The starting design is an antibody Fv that sits against a plasmid stabilization protein from Burkholderiales, with loops from both its heavy and light chains on the target.

Target sequence: MSHKVKVLAYAKDDYREIRGYVKRKFGDKVWMTVEADFKKLLLQIADMPLAGFVPEEIEALGLVHYRQRLVGQTRVIYQIKGEEIFVHMFVDTGKDFASVLYDRLMSK

Starting design: VH: QVQLVQSGAEVKKPGASVKVSCKASGYNFIPHTYHWVRQAPGQGLEWMGRIVPIRSSIKYAPRLQDRVTMTRDTSTSTVYMELSSLRSEDTAVYYCARAYNRSPGYWGQGTTVTVSS VL: DVVMTQSPLSLPVTLGQPASISCKSSQSLQNIDGRNSLNWFQQRPGQSPRRLIYWASNRDSGVPDRFSGSGSGTDFTLKISRVEAEDVGVYYCMQSFQKPWTFGQGTRLEIK

Computed backbone of the complex, before any changes:
């Protein structure tokens, strides 16, 4: 059963920042590969949403139905709501994830 | 900067309890996960459990779950580990650590607990 | 519980020479994204443990590049390309794949 994946506005902002960084530092050819990897991952999430794991930081905040997958050094954080999946964040693994997650999702 | 400062060394008799504190500073205490790990003299490391202050969510190592209690005080940015019914085998250095990227990345200085009759 | 087995337990090394430490787990530590929840810690004499490597091969901030981690599934290796005097201590692997988190027995590295 395939789910519909929706990328939320904040996550679209994250994605644009990653694209800009990758193009600037490594060039368009590298970005094409990274973009293909992201697209492939989103299809996998749609097909097998429960295959993503629950990071300690997600569990710690009591965020039910949130999961993570990884592309290179990027966390893809998504929420499963019935037959829909919402991508909330693209986060570099070098950042303090607990702080980023708390600021994005809990301080609104 | 991230700092974890633990309470001082303790000497206890068998059957007593010990409560070790770990005070966090230099960052927002609330969203992070705090682990307790102990090391008996000349021995390796043993994971005891973890607490998450925001929800007071706790998991204990099964070997210790009947004797260990972890708590927190958000007003002082402090986590606690209490071990009851002490035995000589509980003689160890007790460490607190803050996790990031699914393992303990910042460690306190350790608290020596000696259990002797 | 996941059993973590280190070898060797004692590792005397000549200053400037490479060192290699093996860690094996009783079950796979790899997730669907190919990440391995295997960590390496250094404990210098009289000090708290310090994380060197997370996710099998990611060097923590401030860790010299002479330290490298590799491996996947059940077999992992920590390498030091050129041992320095400050590297003396005990090295632990730890799995963070499932609770309870478990450590290897430790490998004592000494300069001979």
């Amino acid at each position: 059963m395939s789910h519909k994946v929706k990328v939320l506005a904040y996550a679209k902002d994250d994605y644009r920042e990653i694209r800009g960084y990758v193009k600037r530092k490594f060039g368009d050819k590298v970005w094409m590969t990274v973009e293909a990897d992201f697209k492939k991952l989103l299809l996998q999430i749609a097909d097998m949403p429960l295959a993503g794991f629950v990071p300690e930081e997600i569990e710690a905040l009591g965020l039910v139905h949130y999961r993570q997958r990884l592309v290179g050094q990027t966390r893809v954080i998504y929420q499963i709501k019935g037959e829909e999946i919402f991508v909330h964040m693209f986060v570099d693994t070098g950042k303090d994830f607990a702080s980023v997650l708390y600021d994005r999702l809990m301080s609104k | 900067q991230v700092q974890l400062v633990q309470s001082g060394a303790e000497v206890k008799k068998p059957g007593a309890s010990v409560k070790v504190s770990c005070k966090a500073s230099g960052y927002n205490f609330i969203p992070h996960t705090y682990h307790w790990v102990r090391q008996a003299p000349g021995q390796g490391l043993e994971w005891m459990g973890r607490i998450v202050p925001i929800r007071s969510s706790i998991k204990y190592a099964p070997r210790l779950q009947d004797r260990v209690t972890m708590t927190r005080d958000t007003s002082t940015s402090t986590v606690y580990m209490e071990l009851s019914s002490l035995r000589s085998e509980d003689t160890a250095v007790y460490y607190c650590a803050r996790a990031y990227n699914r393992s303990p990345g910042y460690w306190g200085q350790g608290t020596t607990v000696t259990v002797s009759s | 519980d996941v059993v973590m087995t280190q070898s060797p337990l004692s590792l005397p090394v000549t200053l400037g020479q490479p060192a290699s430490i093996s860690c094996k787990s009783s079950q796979s530590l790899q997730n669907i994204d190919g990440r391995n929840s295997l960590n390496w810690f250094q404990q210098r004499p009289g000090q708290s443990p310090r994380r060197l490597i997370y996710w099998a091969s990611n060097r923590d901030s401030g860790v010299p590049d002479r330290f490298s981690g590799s491996g996947s599934g059940t077999d992992f290796t920590l390498k030091i390309s050129r041992v320095e005097a400050e590297d003396v201590g005990v090295y632990y692997c730890m799995q963070s794949f499932q609770k309870p988190w478990t450590f290897g027995q430790g490998t004592r590295l000494e300069i001979k």

Nothing here is measured in a lab: the structures are predicted, and each effect is judged from a model's assessment of the interface. Numbering is sequential along each chain, not by an antibody scheme. Binder residues are marked heavy or light, and all others are the target's.

Heavy Pro31, His32, Val52 and Ile54 cover a largely hydrophobic patch formed by Ala60, Leu61, Ala98 and Tyr102. Heavy Arg50 and light Lys99 form salt bridges with Glu56, while heavy Asn101 hydrogen-bonds to Arg75 and the Thr93 backbone. Light Ile32, Asp33 and Arg35 lie along the strand carrying Arg69 and Leu70. Each trial modifies the baseline, meaning the best design so far.

Trial 1 combines heavy P31Y with light I32N and D33G, and is predicted to bind far worse. In the baseline, heavy Pro31 touches Ala98 and Tyr102, light Ile32 rests on Arg69, and light Asp33 pairs with that arginine's charge. The variant has no reliable pose, so its contacts are unknown.

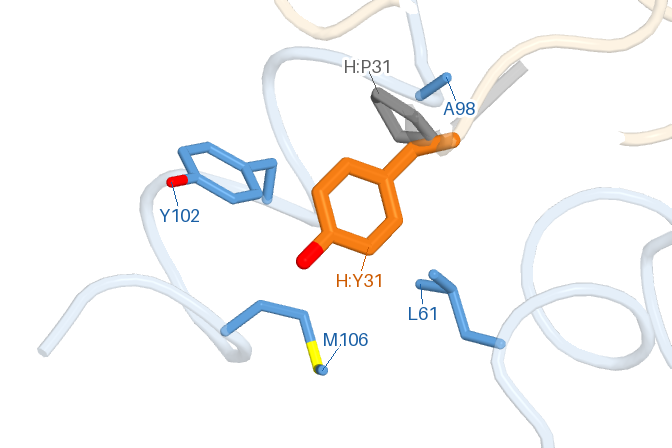
Heavy P31Y near target Ala98 and Tyr102, with the old side chain gray, the new one orange and target residues blue. Each close-up shows one of several predicted models, with close polar atoms joined by dashes; a bond that most other predictions lack is treated as absent in the text.

Trial 2, heavy N101W with light R35D, is predicted to destabilize the complex greatly. Tryptophan may be too bulky to replace the asparagine's hydrogen bonds, and aspartate reverses a charge beside Leu70 and Gly72. The model cannot place this variant confidently, and either change could be responsible.

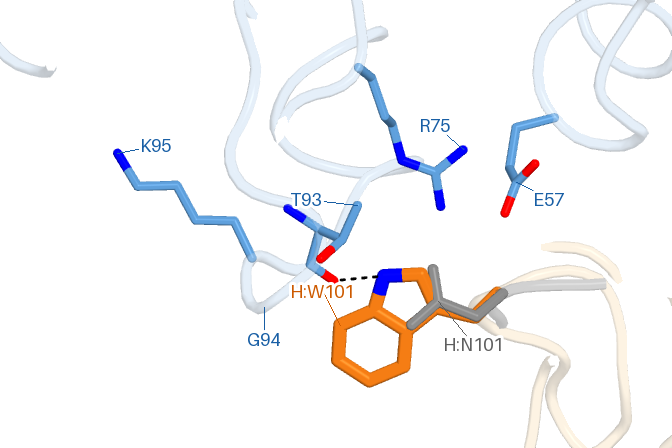
Heavy N101W near target Arg75 and Thr93.

In trial 3, heavy R55H, the modelled interaction gets weaker. Arginine lies across Leu61 and Gly62, whereas histidine reaches only Leu61, suggesting that length is useful at this CDR-H2 position.

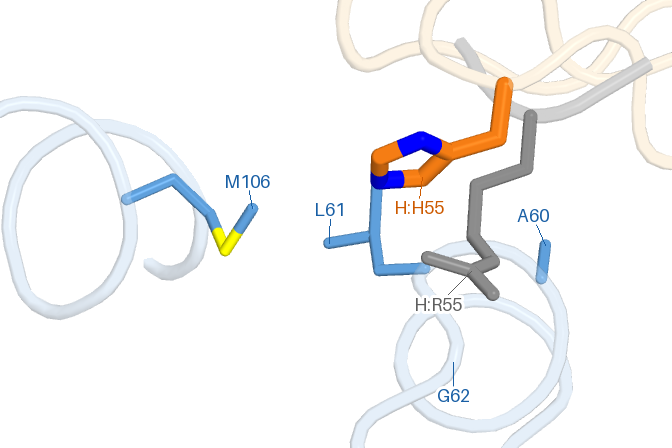
Heavy R55H beside target Leu61 and Gly62.

Trial 4, heavy R102E, is predicted to stabilize the complex. This CDR-H3 arginine has no consistent target contact, while the glutamate makes a backbone hydrogen bond with Glu57. Elsewhere, heavy Ile30 meets Tyr102, heavy Ile54 trades Leu61 for Met106, and light Trp101 meets Glu56, so the benefit may come from a broader resettling. This becomes the baseline.

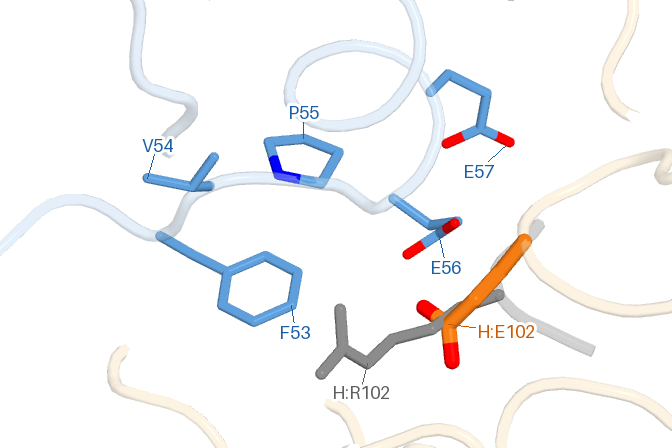
Heavy R102E near target Phe53 and Glu57.

Trial 5 makes heavy Y100L and N101D with light R35E, and is expected to hurt badly. It disturbs heavy Tyr100 and Asn101, which hydrogen-bond to the backbone at Gly94 and Thr93, and light Arg35 on Leu70. No dependable pose emerges to show which loss matters.

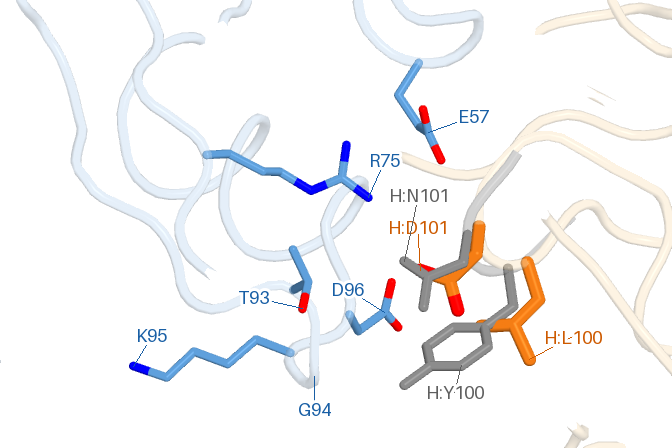
Heavy N101D and Y100L near target Arg75, Thr93, Gly94 and Asp96.

With heavy V52E, heavy N101I and light I32L in trial 6, the modelled interaction gets much weaker. The pose is uncertain, but isoleucine cannot make the asparagine's side-chain hydrogen bonds, and glutamate seems a poor replacement for valine against Ala60. The light change reshapes a side chain touching Ala51 and Arg69.

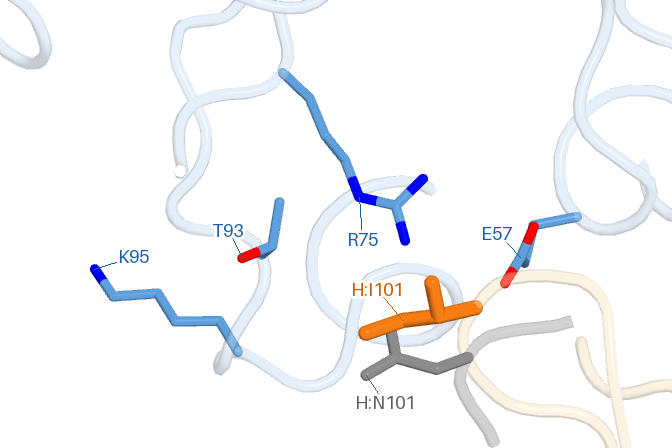
Heavy N101I near target Arg75 and Thr93.

Trial 7, heavy P31I, leaves predicted binding about the same. Proline now touches only Tyr102, and isoleucine extends along that helix to Ala98 and Ser99. Losses elsewhere, including the salt bridge from heavy Arg98 to Asp96, may cancel the gain. The change is not kept.

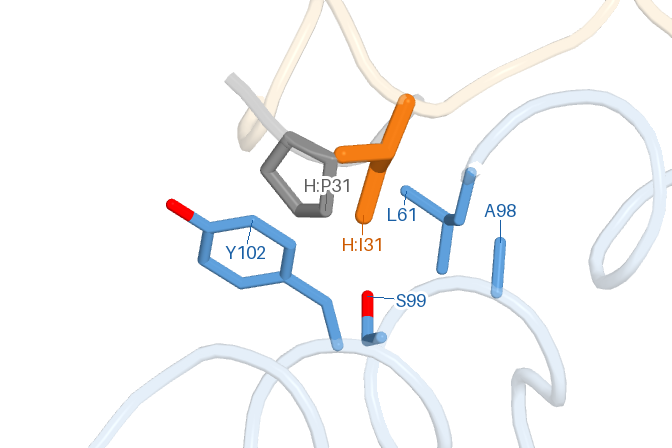
Heavy P31I beside target Ala98, Ser99 and Tyr102.

Trial 8, heavy S57Y, is predicted to bind worse. Serine only grazes Ala60, whereas tyrosine rests on Glu59 and Ala60 and hydrogen-bonds to Glu59. However, heavy Glu102 loses its bond to Glu57 and light Asn31 leaves Phe53, so a better local fit may carry distant costs.

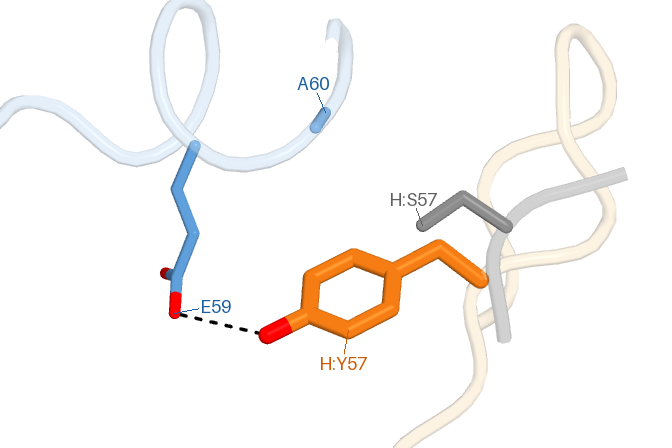
Heavy S57Y beside target Glu59 and Ala60.

Trial 9 joins heavy I30T and Y100F with light D33S, and is expected to make little difference. Heavy Thr30 lets go of Tyr102, and heavy Phe100 lies against Lys95 and Asp96 without the bond to Gly94. Light Ser33 gives up Arg69 and Leu70, while light Arg35 gains Phe53. The contacts do not readily explain this tolerance, and the baseline stays.

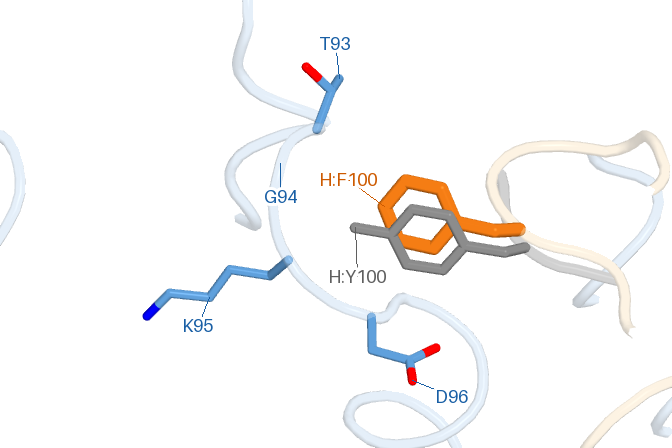
Heavy Y100F near target Gly94, Lys95 and Asp96.

Heavy R55S and light N31W, in trial 10, are predicted to destabilize the complex severely. Serine probably cannot span Leu61 and Gly62 as arginine does, and tryptophan may crowd Phe53, which light Asn31 touches. Without a trustworthy pose, both ideas remain conjecture.

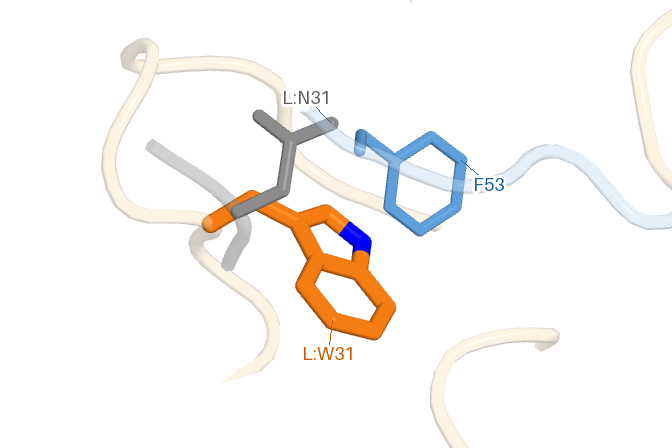
Light N31W beside target Phe53.

In trial 11, heavy P31L, the modelled interaction is essentially unchanged. Leucine adds Ala98 to the Tyr102 contact, and heavy Asn28 and His32 gain hydrogen bonds to Ser99 and Asp96. As with isoleucine, losing the heavy Arg98 salt bridge and some neighbouring packing may offset this. Proline remains.

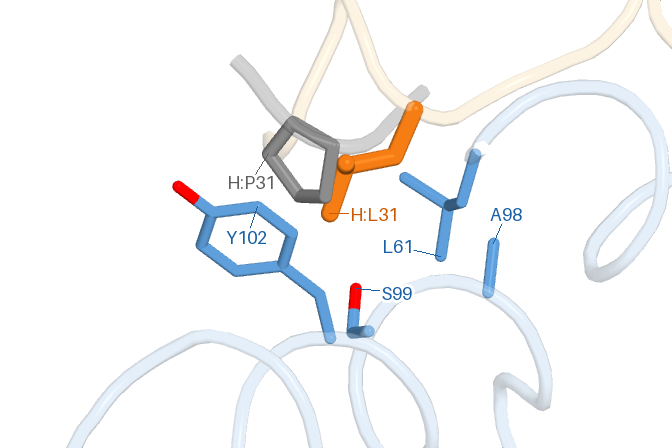
Heavy P31L beside target Ala98 and Tyr102.

Trial 12 combines heavy P31I, S57Y and G105L, and is predicted to bind better. Heavy Ile31 again adds Ala98 and Ser99, heavy Tyr57 engages Glu59 and Ala60, and heavy Asn28 and His32 bond to Ser99 and Asp96. Heavy Leu105, like the glycine before it, has no lasting target contact. Neither of the first two changes helps alone, so the gain may reflect their combination or an indirect effect of the leucine. All three enter the baseline.

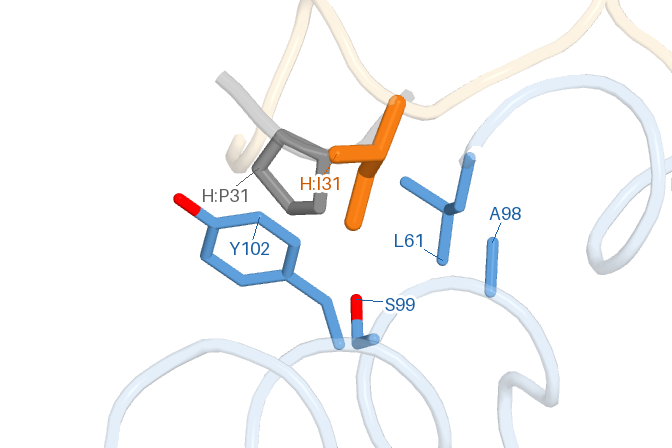
Heavy P31I near target Leu61, Ala98, Ser99 and Tyr102.

Trial 13, heavy H32K and Y57N with light R35S, makes the modelled interaction far weaker. The replaced residues hydrogen-bond to Asp96, Glu59 and the Gly72 backbone, respectively. Three separate sites are disturbed at once, and the model finds no convincing placement.

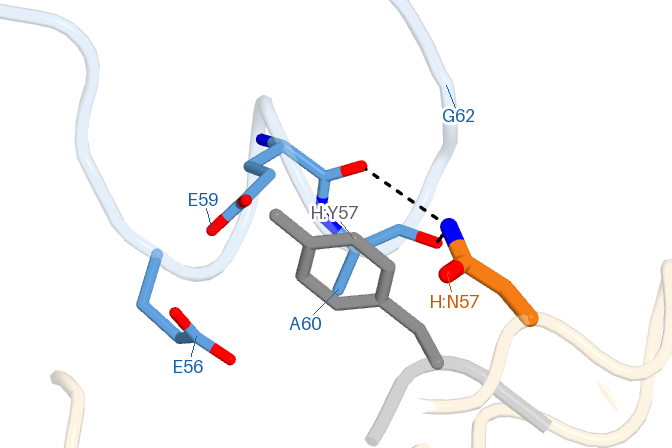
Heavy Y57N near target Glu59 and Ala60.

Trial 14, heavy H32N and Y100A, is expected to hurt. Asparagine only brushes Asp96, where histidine makes a hydrogen bond, and alanine loses the tyrosine's hold on Gly94, Lys95 and Asp96. The heavy Arg98 salt bridge returns, but apparently cannot make up for uncovering this target loop.

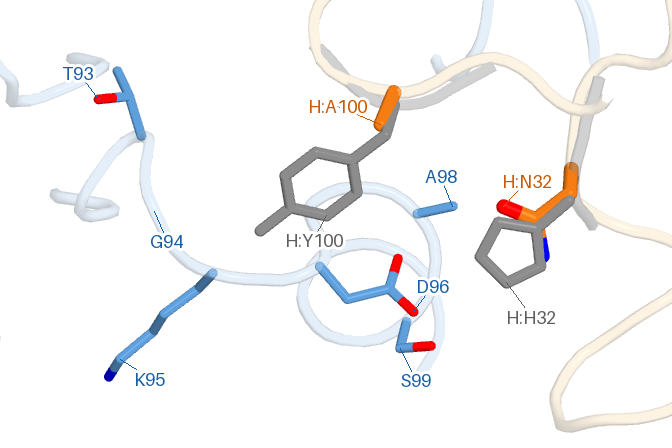
Heavy H32N and Y100A near target Gly94, Lys95, Asp96 and Ala98.

Trial 15 brings heavy R50I and Y100F together with light N31R, and predicted binding holds about level. Heavy Ile50 still touches Glu56 but cannot form the salt bridge, and heavy Phe100 stays on the loop without hydrogen bonds. Light Arg31 gains Phe53, perhaps compensating, while light Ile32 and Asp33 leave Arg69. None of these changes is carried forward.

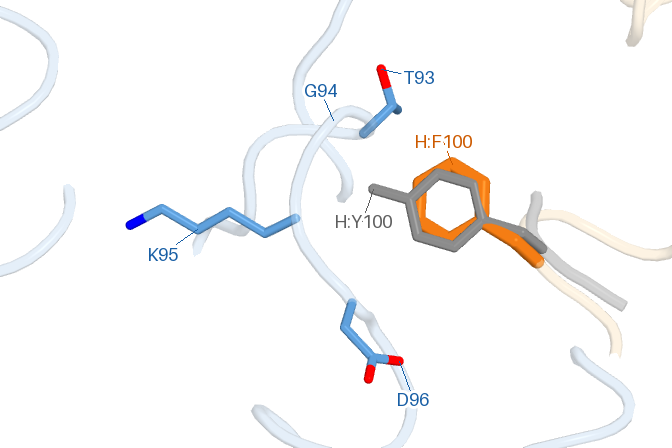
Heavy Y100F beside target Gly94 and Lys95.

Trial 16, light R35E and K99H, is predicted to bind much worse. Glutamate reverses the charge beside Leu70 and Gly72, and a mostly neutral histidine is unlikely to preserve lysine's salt bridge with Glu56. The pose is too uncertain to confirm either explanation.

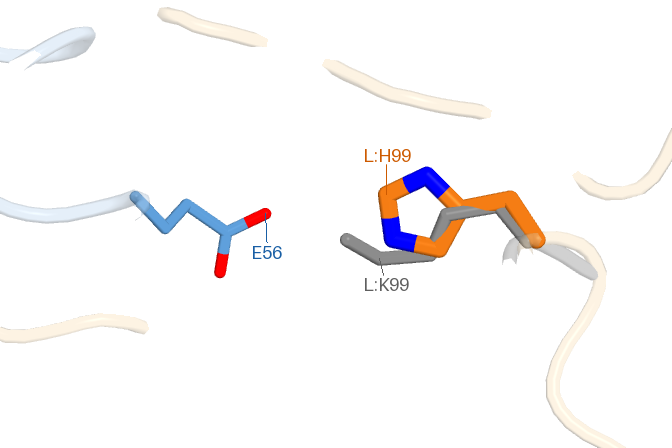
Light K99H near target Glu56, with the variant laid onto the earlier design's pose.

Trial 17, heavy V52I with light R35K, is expected to help. Isoleucine keeps valine's contact with Ala60 and adds Glu56, while lysine retains the positive charge and the Leu70 contact but drops the bond to Gly72. Heavy Ile54 also gains Ala60, and heavy Glu102 gains Phe53. Closer packing is a plausible reason, though neither change is tested alone. Both are kept.

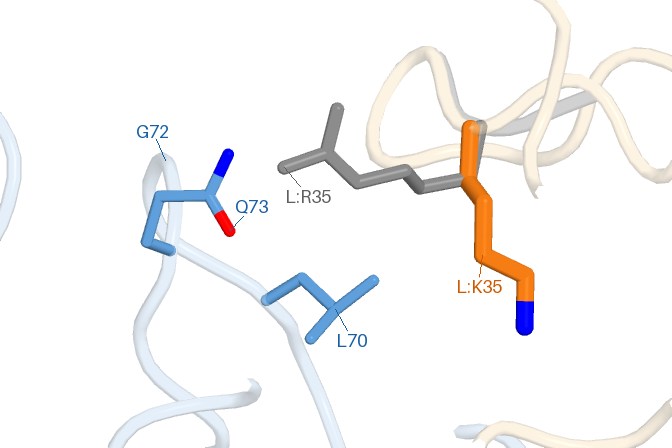
Light R35K near target Leu70, Gly72 and Gln73.

The best design overall carries heavy P31I, V52I, S57Y, R102E and G105L with light R35K. It is predicted to bind far better than the start, and its interface is modelled with confidence.

Final design: VH: QVQLVQSGAEVKKPGASVKVSCKASGYNFIIHTYHWVRQAPGQGLEWMGRIIPIRSYIKYAPRLQDRVTMTRDTSTSTVYMELSSLRSEDTAVYYCARAYNESPLYWGQGTTVTVSS VL: DVVMTQSPLSLPVTLGQPASISCKSSQSLQNIDGKNSLNWFQQRPGQSPRRLIYWASNRDSGVPDRFSGSGSGTDFTLKISRVEAEDVGVYYCMQSFQKPWTFGQGTRLEIK

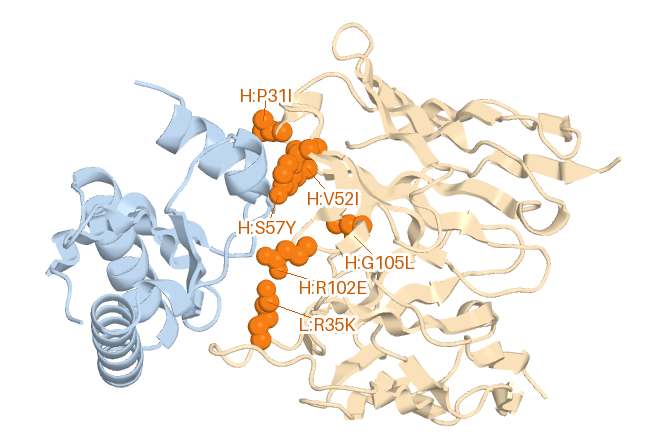
The final complex, with the target pale blue, the binder pale orange and side chains that differ from the start as orange spheres.

Against this target, the predictions favor hydrophobic side chains over the helical patch of Ala60, Leu61, Ala98 and Tyr102, supplied here by heavy Ile31, Ile52 and Ile54. Beside them, heavy Arg55 is preferred to histidine, and heavy Tyr57 bonds to Glu59. Heavy Ile31 and Tyr57 are favored only as part of a combination, so added contacts alone are a poor guide.

Around the loop from Thr93 to Asp96, the predictions favor heavy His32, an aromatic ring at heavy position 100, and heavy Asn101 for its hydrogen bonds. Glutamate at heavy position 102, which ends up touching Phe53 and paired with Arg75, is the only change predicted to help on its own. Light position 35 appears to suit a long, positive side chain against Leu70. Heavy Arg50 and light Lys99 complement Glu56, and light Asp33 complements Arg69, although heavy Arg50 and light Asp33 can each be replaced in some combination at little predicted cost.

The predictions argue against shrinking heavy His32 and Tyr100 together, replacing heavy Asn101, or putting an acidic or small residue at light position 35, though each of these warnings rests on trials with several changes.